# Shaping a minibinder against an Fe2OG dioxygenase

The surface covered by the binder was largely hydrophobic, formed mainly by loops and short helical stretches and edged with polar side chains. It belonged to an Fe2OG dioxygenase domain-containing protein from Marinobacter sp., and the binder was a helical protein of 88 residues. All structures and binding effects described here were predicted by computation; none was measured.

Target sequence: METDLTKYVANYENFLDQDYCKETIKNLKETEWTTHQFYQAGTGDYVSYDNELSVTWSNIKQRKEIQDKLHSALTRYLNELPNVAGAGVHQWFNGWAGYSELRFNKYDESTLMKLHCDHIHSMFDGIRKGIPVLSILGCLNDDYEGGELIMWEDQEIELKSGSLLIFPSNFLYPHEVKPVTKGSRYSYVSWAW

Starting binder: GIMDFLGIDDEDDFEDFLDFVQDLFDEVMDPNSILGRIFDDDQKEFFKRMLEKVKNGQDDELSEDELLFLQMLYQDYQFQLFVQNRDQ

Predicted starting complex, target first:
């Protein structure tokens, strides 16, 4: 790759400790999960792909605690970007206008997330449309098999329990989650706008 | 018009942006490309319809969704310029 896009993907290990992650999953197992849906603009309906992951916005205590920690992680990300002192970062990222409500994800066996770019999903969402700038993905466990996060179709991003991933939401960062083949993958996501 | 909406005040810069939009559209319409596999048929038709309005000078007929999409594309364009210039 002539332009090194990997410089804009941050992977912060130990963002959450292991006991915290385990307690979070314990609380999440007692919530109600729904199948992830996408908005079909042609019909105005929400539909699910086959083998779609499950999601929840449950207000377990960890939801707010994690949301409160995201500010410092995003600040770290912006400070560690190449040429962080230049006006270039501000040209494509206008700061802390806000971020999405934290969503928890669960991938049970055989579930996946198809190849996508986050801002295209958001642009065509029927209810929560907008233009996210940064994608924020946190890992709550790694004791599953399969469920690999693949970027650019050929590059696996290693996801250890407690790690936080931050990357641009635009069309240069297509990604997918391969099917989980054993266990369940728990994560959380948010987007900066 | 579109230039005012996006905050572009130089006609040459606007034409460079429109060249980017056309190149991206061509990639989206290529079924073998990554973007061609990400955009579904309704989204491809949306992009096509928006681009036709832009090329025909029909700025006042763009929907709120089409204007938001143009704003998204402009941010993508600026990111691409930023990454390319910084890596050169």
């Amino acid at each position: 790759m002539e332009t090194d896009l990997t410089k804009y993907v941050a992977n912060y290990e130990n963002f959450l400790d292991q006991d915290y992650c385990k307690e979070t999953i314990k609380n999440l197992k007692e919530t109600e999960w729904t199948t992830h849906q996408f908005y079909q603009a042609g019909t105005g309906d929400y539909v699910s792909y086959d083998n779609e992951l499950s999601v929840t916005w449950s207000n377990i205590k960890q939801r707010k605690e994690i949301q409160d920690k995201l500010h410092s992680a995003l600040t770290r990300y912006l400070n560690e970007l190449p040429n962080v002192a230049g006006a270039g970062v501000h040209q494509w990222f206008n700061g802390w206008a806000g971020y999405s409500e934290l969503r928890f994800n669960k991938y049970d066996e055989s579930t996946l997330m198809k190849l996508h770019c986050d801002h295209i999903h958001s642009m065509f969402d029927g209810i929560r449309k907008g233009i996210p700038v940064l994608s924020i993905l946190g890992c709550l466990n790694d004791d599953y098999e399969g469920g690999e996060l693949i970027m650019w179709e050929d590059q696996e991003i290693e996801l250890k329990s407690g790690s936080l991933l931050i990357f641009p939401s635009n069309f240069l960062y297509p990604h997918e989650v391969k099917p989980v083949t054993k266990g369940s993958r728990y994560s959380y996501v948010s987007w900066a706008w | 018009g579109i230039m005012d909406f996006l905050g572009i005040d130089d006609e040459d810069d606007f034409e460079d942006f429109l060249d980017f939009v056309q190149d991206l559209f061509d990639e989206v319409m290529d079924p073998n490309s990554i973007l061609g596999r990400i955009f579904d048929d309704d989204q491809k038709e949306f992009f096509k319809r928006m681009l036709e309005k832009v090329k025909n000078g029909q700025d006042d007929e763009l929907s709120e969704d089409e204007l938001l999409f143009l704003q998204m594309l402009y941010q993508d364009y600026q990111f691409q310029l930023f990454v390319q210039n910084r890596d050169q």

Each mutant was compared with the parent, the best design up to that point. Substitutions always refer to the binder.

## 1. I38M and F39W

The mutant carrying I38M and F39W was inferior by the score. At the end of helix 3, M38 kept isoleucine's contacts with target L115 and H116 and added C117. In the adjoining loop, W39 reached target F171 as well as I120. However, binder D42 lost its hydrogen bond to the backbone of target G42, and binder D65 its salt bridge to target K129. The extra bulk may have shifted the fit.

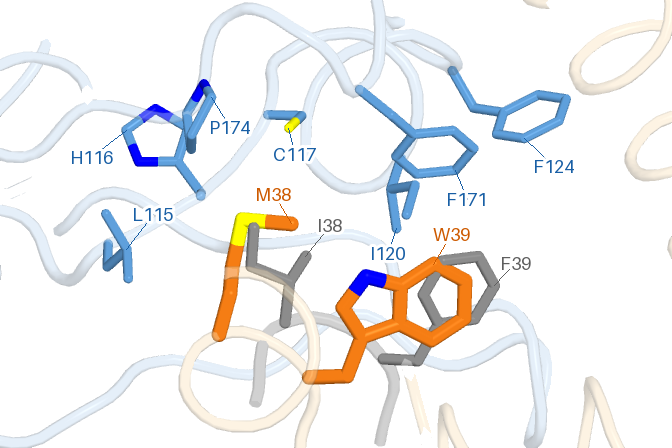
I38M and F39W near target L115, H116, C117, I120 and F171, with old side chains gray, new ones orange and target residues blue. Here and below, any dashes link polar atoms that lie close in one sampled model; the discussion ignores those that don't recur across predictions.

## 2. D65N, V83Q and Q84E

Together, D65N, V83Q and Q84E, all in helix 5, were predicted to destabilize the complex. Neutral N65 gave up the salt bridge to target K129 and lay against M123. Q83 put a polar group where valine had met target T3 and Y8, while position 84 still only grazed T3. Either the lost charge or the added polarity could have been responsible.

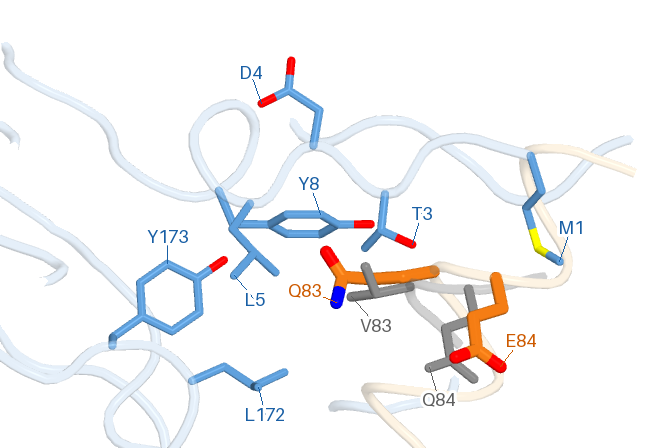
V83Q and Q84E near target T3, L5 and Y8.

## 3. R37Y, F79L and V83T

With R37Y, F79L and V83T, the mutant was far inferior by the score, and no reliable binding arrangement emerged. In the parent, R37 in helix 3 formed a salt bridge with target E153, while F79 in helix 5 nestled among target W92, P168, N170, L172 and Y173. Removing that charge and ring, and making position 83 polar, may have loosened separate anchors at once.

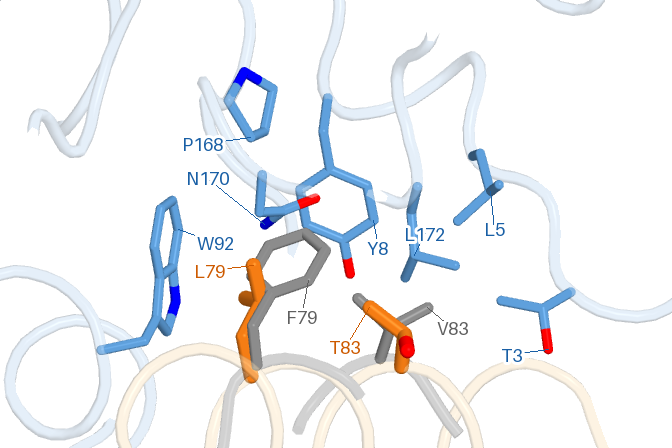
F79L and V83T, overlaid on the parent's pose, near target T3, Y8, W92 and P168.

## 4. L35I, L68N and F79L

The combination of L35I, L68N and F79L was predicted to destabilize the complex greatly. I35 in helix 3 still met target F171. In helix 5, leucine 68 had rested on target M123, K129 and I131, but the small, polar asparagine hardly reached them. L79 retained target W92, P168 and L172 but lost N170 and Y173. Poorer hydrophobic packing at both helix 5 sites was a plausible cause.

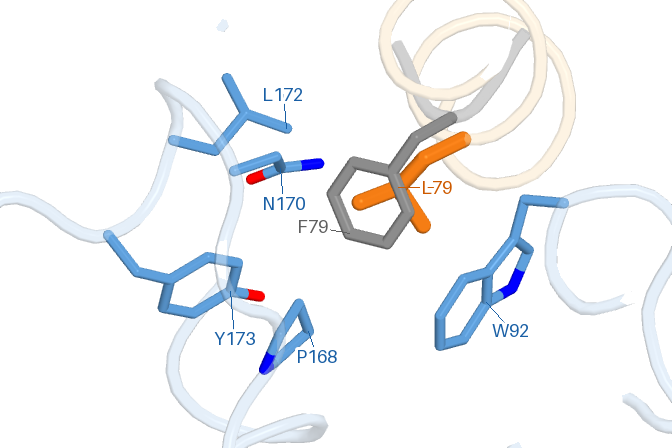
F79L among target W92, P168, N170, L172 and Y173.

## 5. F46I, F79E and F82P

F46I, F79E and F82P gave a much inferior score, and the binder could not be placed with confidence. The parent's F46, in helix 4, had touched target F124, and its F82 had met target Y8, G88 and W92. Glutamate would bring charge into the nonpolar site around position 79, and proline could disrupt helix 5.

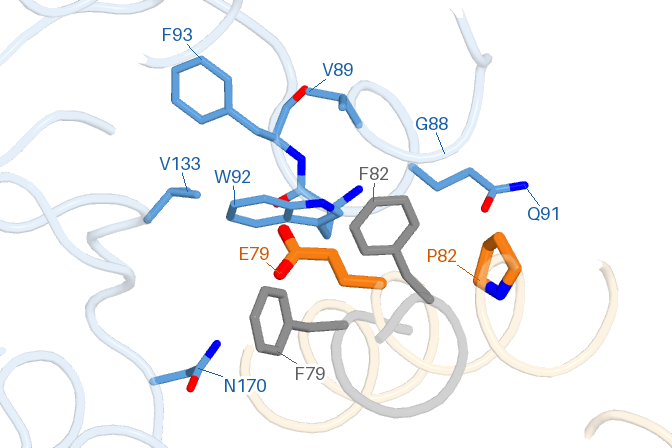
F79E and F82P, overlaid on the parent's pose, near target G88, W92 and N170.

## 6. Q43H, F79I and F82A

Strong destabilization was predicted for Q43H, F79I and F82A. H43 in helix 4 preserved the contact with target F124. I79 touched target Y8, W92 and P168 but left N170, L172 and Y173, and A82 merely brushed Y8 and V84. Both replacements were nonpolar, suggesting that this patch needed size and shape as well as hydrophobicity.

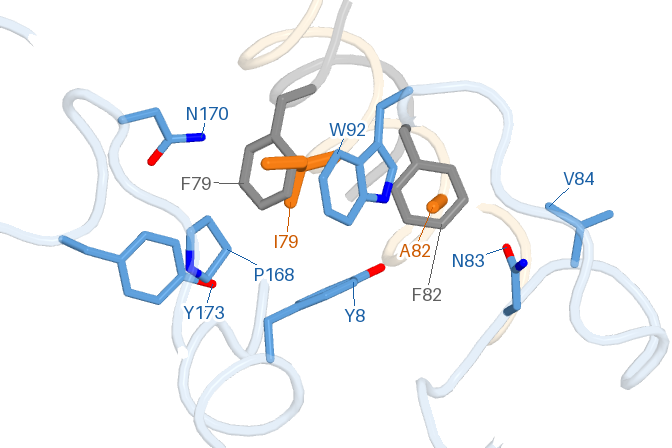
F79I and F82A near target Y8, V84, W92 and P168.

## 7. L35F and R37Y

By the score, the L35F and R37Y mutant was inferior to the parent. Phenylalanine, like leucine, leaned on target F171, finding no new partner. Y37 exchanged the salt bridge with target E153 for contact with L115, possibly a poor trade.

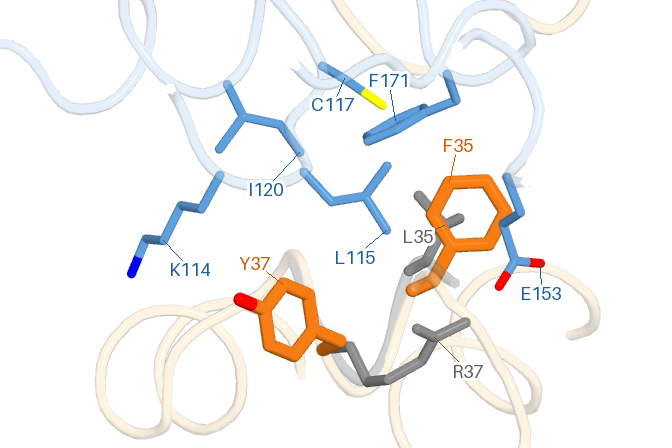
L35F and R37Y near target L115, E153 and F171.

## 8. F46L and R86K

F46L and R86K left the score essentially unchanged. Leucine maintained the contact with target F124, so a ring appeared unnecessary at position 46. In the terminal loop, K86 left arginine's partner, target N83, and only skimmed E2. Binder D87 lost its contacts with target T3 and D4, hinting that these mattered little.

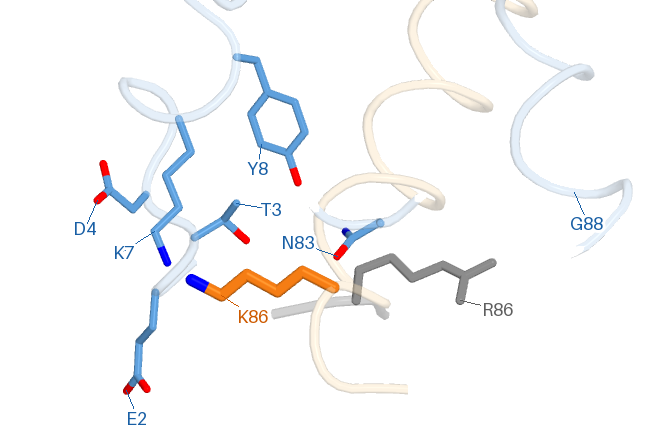
R86K near target E2, T3, D4 and N83.

## 9. R37M and I38M

The pair R37M and I38M was predicted to destabilize the complex. M37 touched target L115, and M38 extended its contacts to target C117 and P174, but the salt bridge to E153 disappeared. As with tyrosine at position 37, added packing apparently failed to replace the charge pair, although M38 may have contributed to the decline.

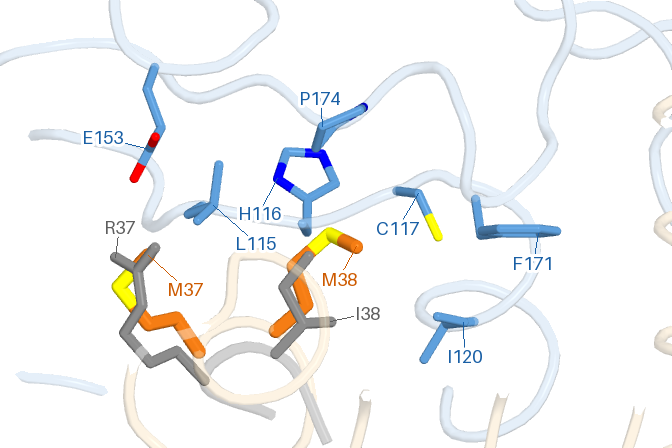
R37M and I38M near target L115, C117, E153 and P174.

## 10. Q43H and M72F

An inferior score followed Q43H and M72F. H43 touched target H121 in addition to F124. In helix 5, F72 kept target M123 and I131 but exchanged H119 for F171, and binder D76 lost its hydrogen bond to H119. Flexible methionine may have suited this space better than a rigid ring.

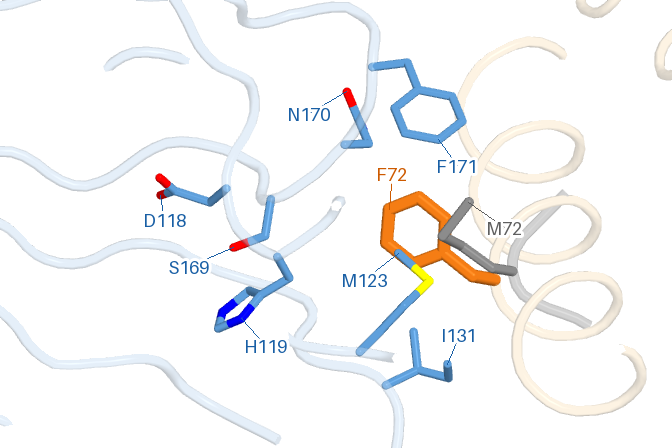
M72F among target H119, M123, I131 and F171.

## 11. I34E, F79N and F82K

I34E, F79N and F82K were predicted to destabilize the complex severely, leaving no trustworthy model of it. I34 in helix 3 had lain against target E153 and P174, where glutamate would face a like charge. Asparagine and lysine also stripped away the rings that had covered target W92.

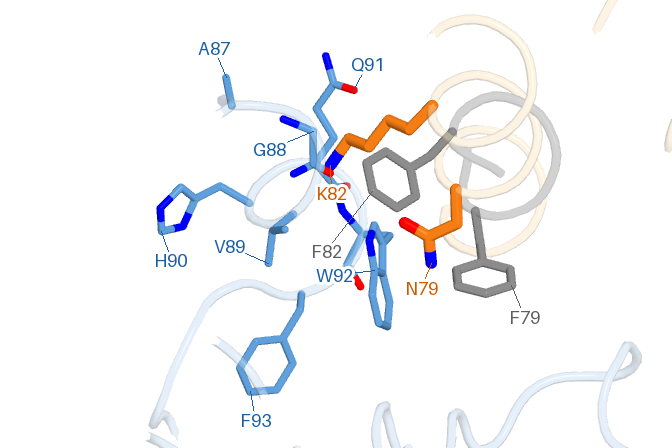
F79N and F82K, overlaid on the parent's pose, near target G88, H90, Q91 and W92.

## 12. D76E and F79L

The mutant with D76E and F79L proved far inferior by the score. In helix 5, E76 traded aspartate's hydrogen bond to target H119 for one to the F171 backbone, and also touched N170. L79 gained target Y8 but again lost N170 and Y173. Every replacement of F79 had accompanied a large decline, implicating its ring, although it was never changed alone.

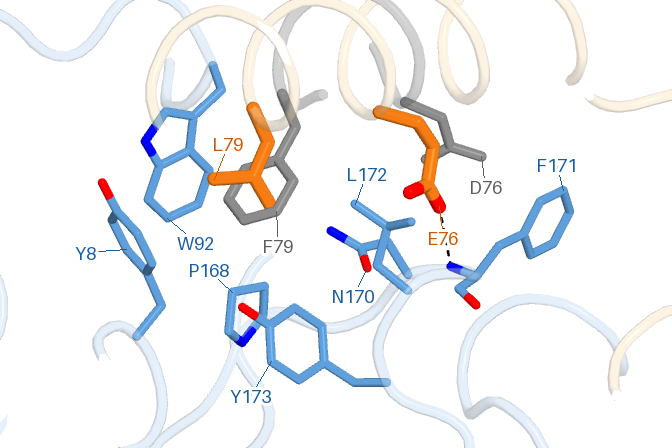
D76E and F79L near target W92, N170, F171 and Y173.

## 13. L24T, Q78R and D87L

L24T, Q78R and D87L were predicted to stabilize the complex, and this mutant became the parent. T24 in helix 2 kept leucine's contact with target F171. In helix 5, glutamine 78 had scarcely reached target Q91, whereas the longer arginine hydrogen-bonded to its backbone and lay against W92. L87 moved from target T3 and D4 to Q91. The arginine offered an attractive explanation, but its effect was not isolated.

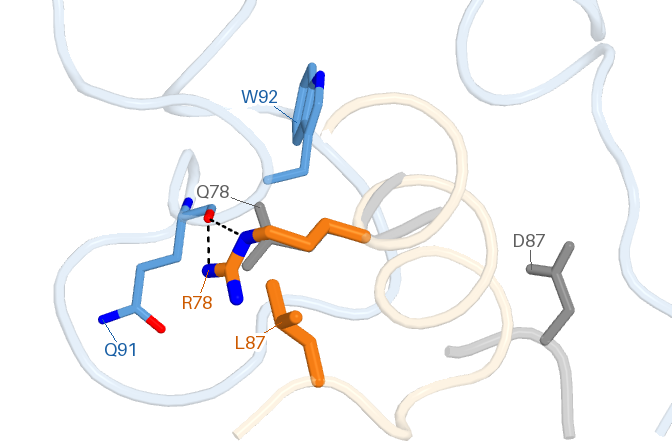
Q78R and D87L beside target Q91 and W92, with the old binder overlaid on the new pose.

## 14. D76M, N85Y and L87N

Against the new parent, D76M, N85Y and L87N were inferior by the score. M76 lost the hydrogen bond to target H119 and settled against N170, F171 and L172. In the terminal loop, Y85 made only glancing contact, as asparagine had, and N87 left target Q91. Binder T24, M72 and F79 also lost contacts, perhaps because the longer M76 displaced them.

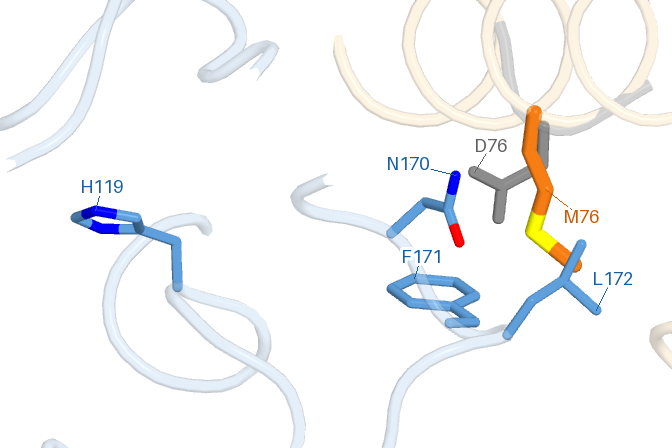
D76M near target H119, N170, F171 and L172.

## 15. D76T and N85G

The D76T and N85G mutant was superior by the score and was carried forward. T76 met target N170, F171 and L172, while binder Q75 took over hydrogen bonding to H119. G85 had no lasting target contact. Methionine had reached the same residues as threonine, so those contacts alone did not explain the gain. Threonine's compactness may have helped, as may glycine's flexibility.

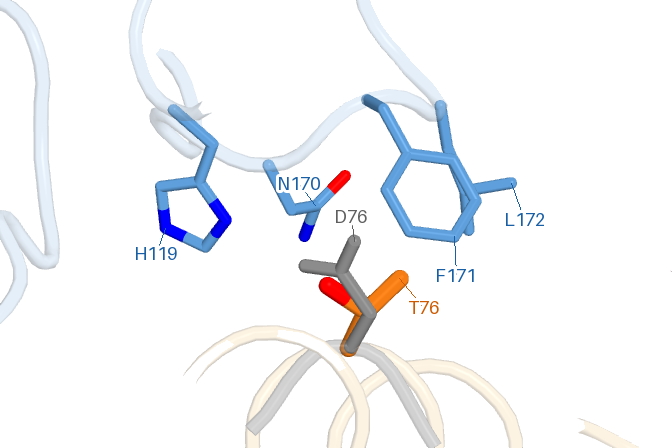
D76T near target H119, N170, F171 and L172.

## The resulting design

Mutant 15 was the best overall, combining L24T, D76T, Q78R, N85G and D87L. It was superior to the starting binder by the score, and its interface was predicted with confidence.

Final binder: GIMDFLGIDDEDDFEDFLDFVQDTFDEVMDPNSILGRIFDDDQKEFFKRMLEKVKNGQDDELSEDELLFLQMLYQTYRFQLFVQGRLQ

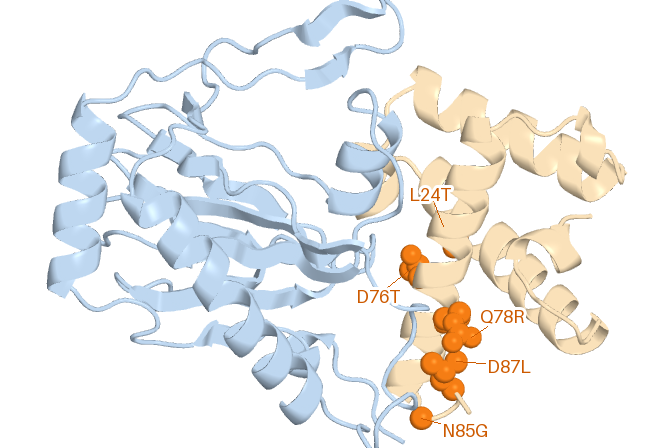
The whole final complex, with the target pale blue, the binder pale orange and side chains that differ from the start as orange spheres.

## What this target wanted from a binder

The predictions favored aromatic side chains at binder positions 79 and 82, against target Y8 and W92, with F79 also reaching P168, L172 and Y173. They favored hydrophobic residues at binder positions 34, 35, 38, 39, 68 and 72 along the surface formed by target L115, I120, M123, I131, F171 and P174. At position 46, leucine appeared to serve as well as phenylalanine.

The preferred polar residues were binder R37, paired with target E153; R78, bonded to the target backbone at Q91 and W92; and a compact, uncharged T76, with Q75 engaging target H119.

The predictions argued against shrinking or charging the aromatic pair, putting polar residues at positions 34 or 68, removing the charge at 37, or adding bulk at 35, 38, 39 or 72. Because substitutions were always made in groups, these preferences for individual positions remained inferences.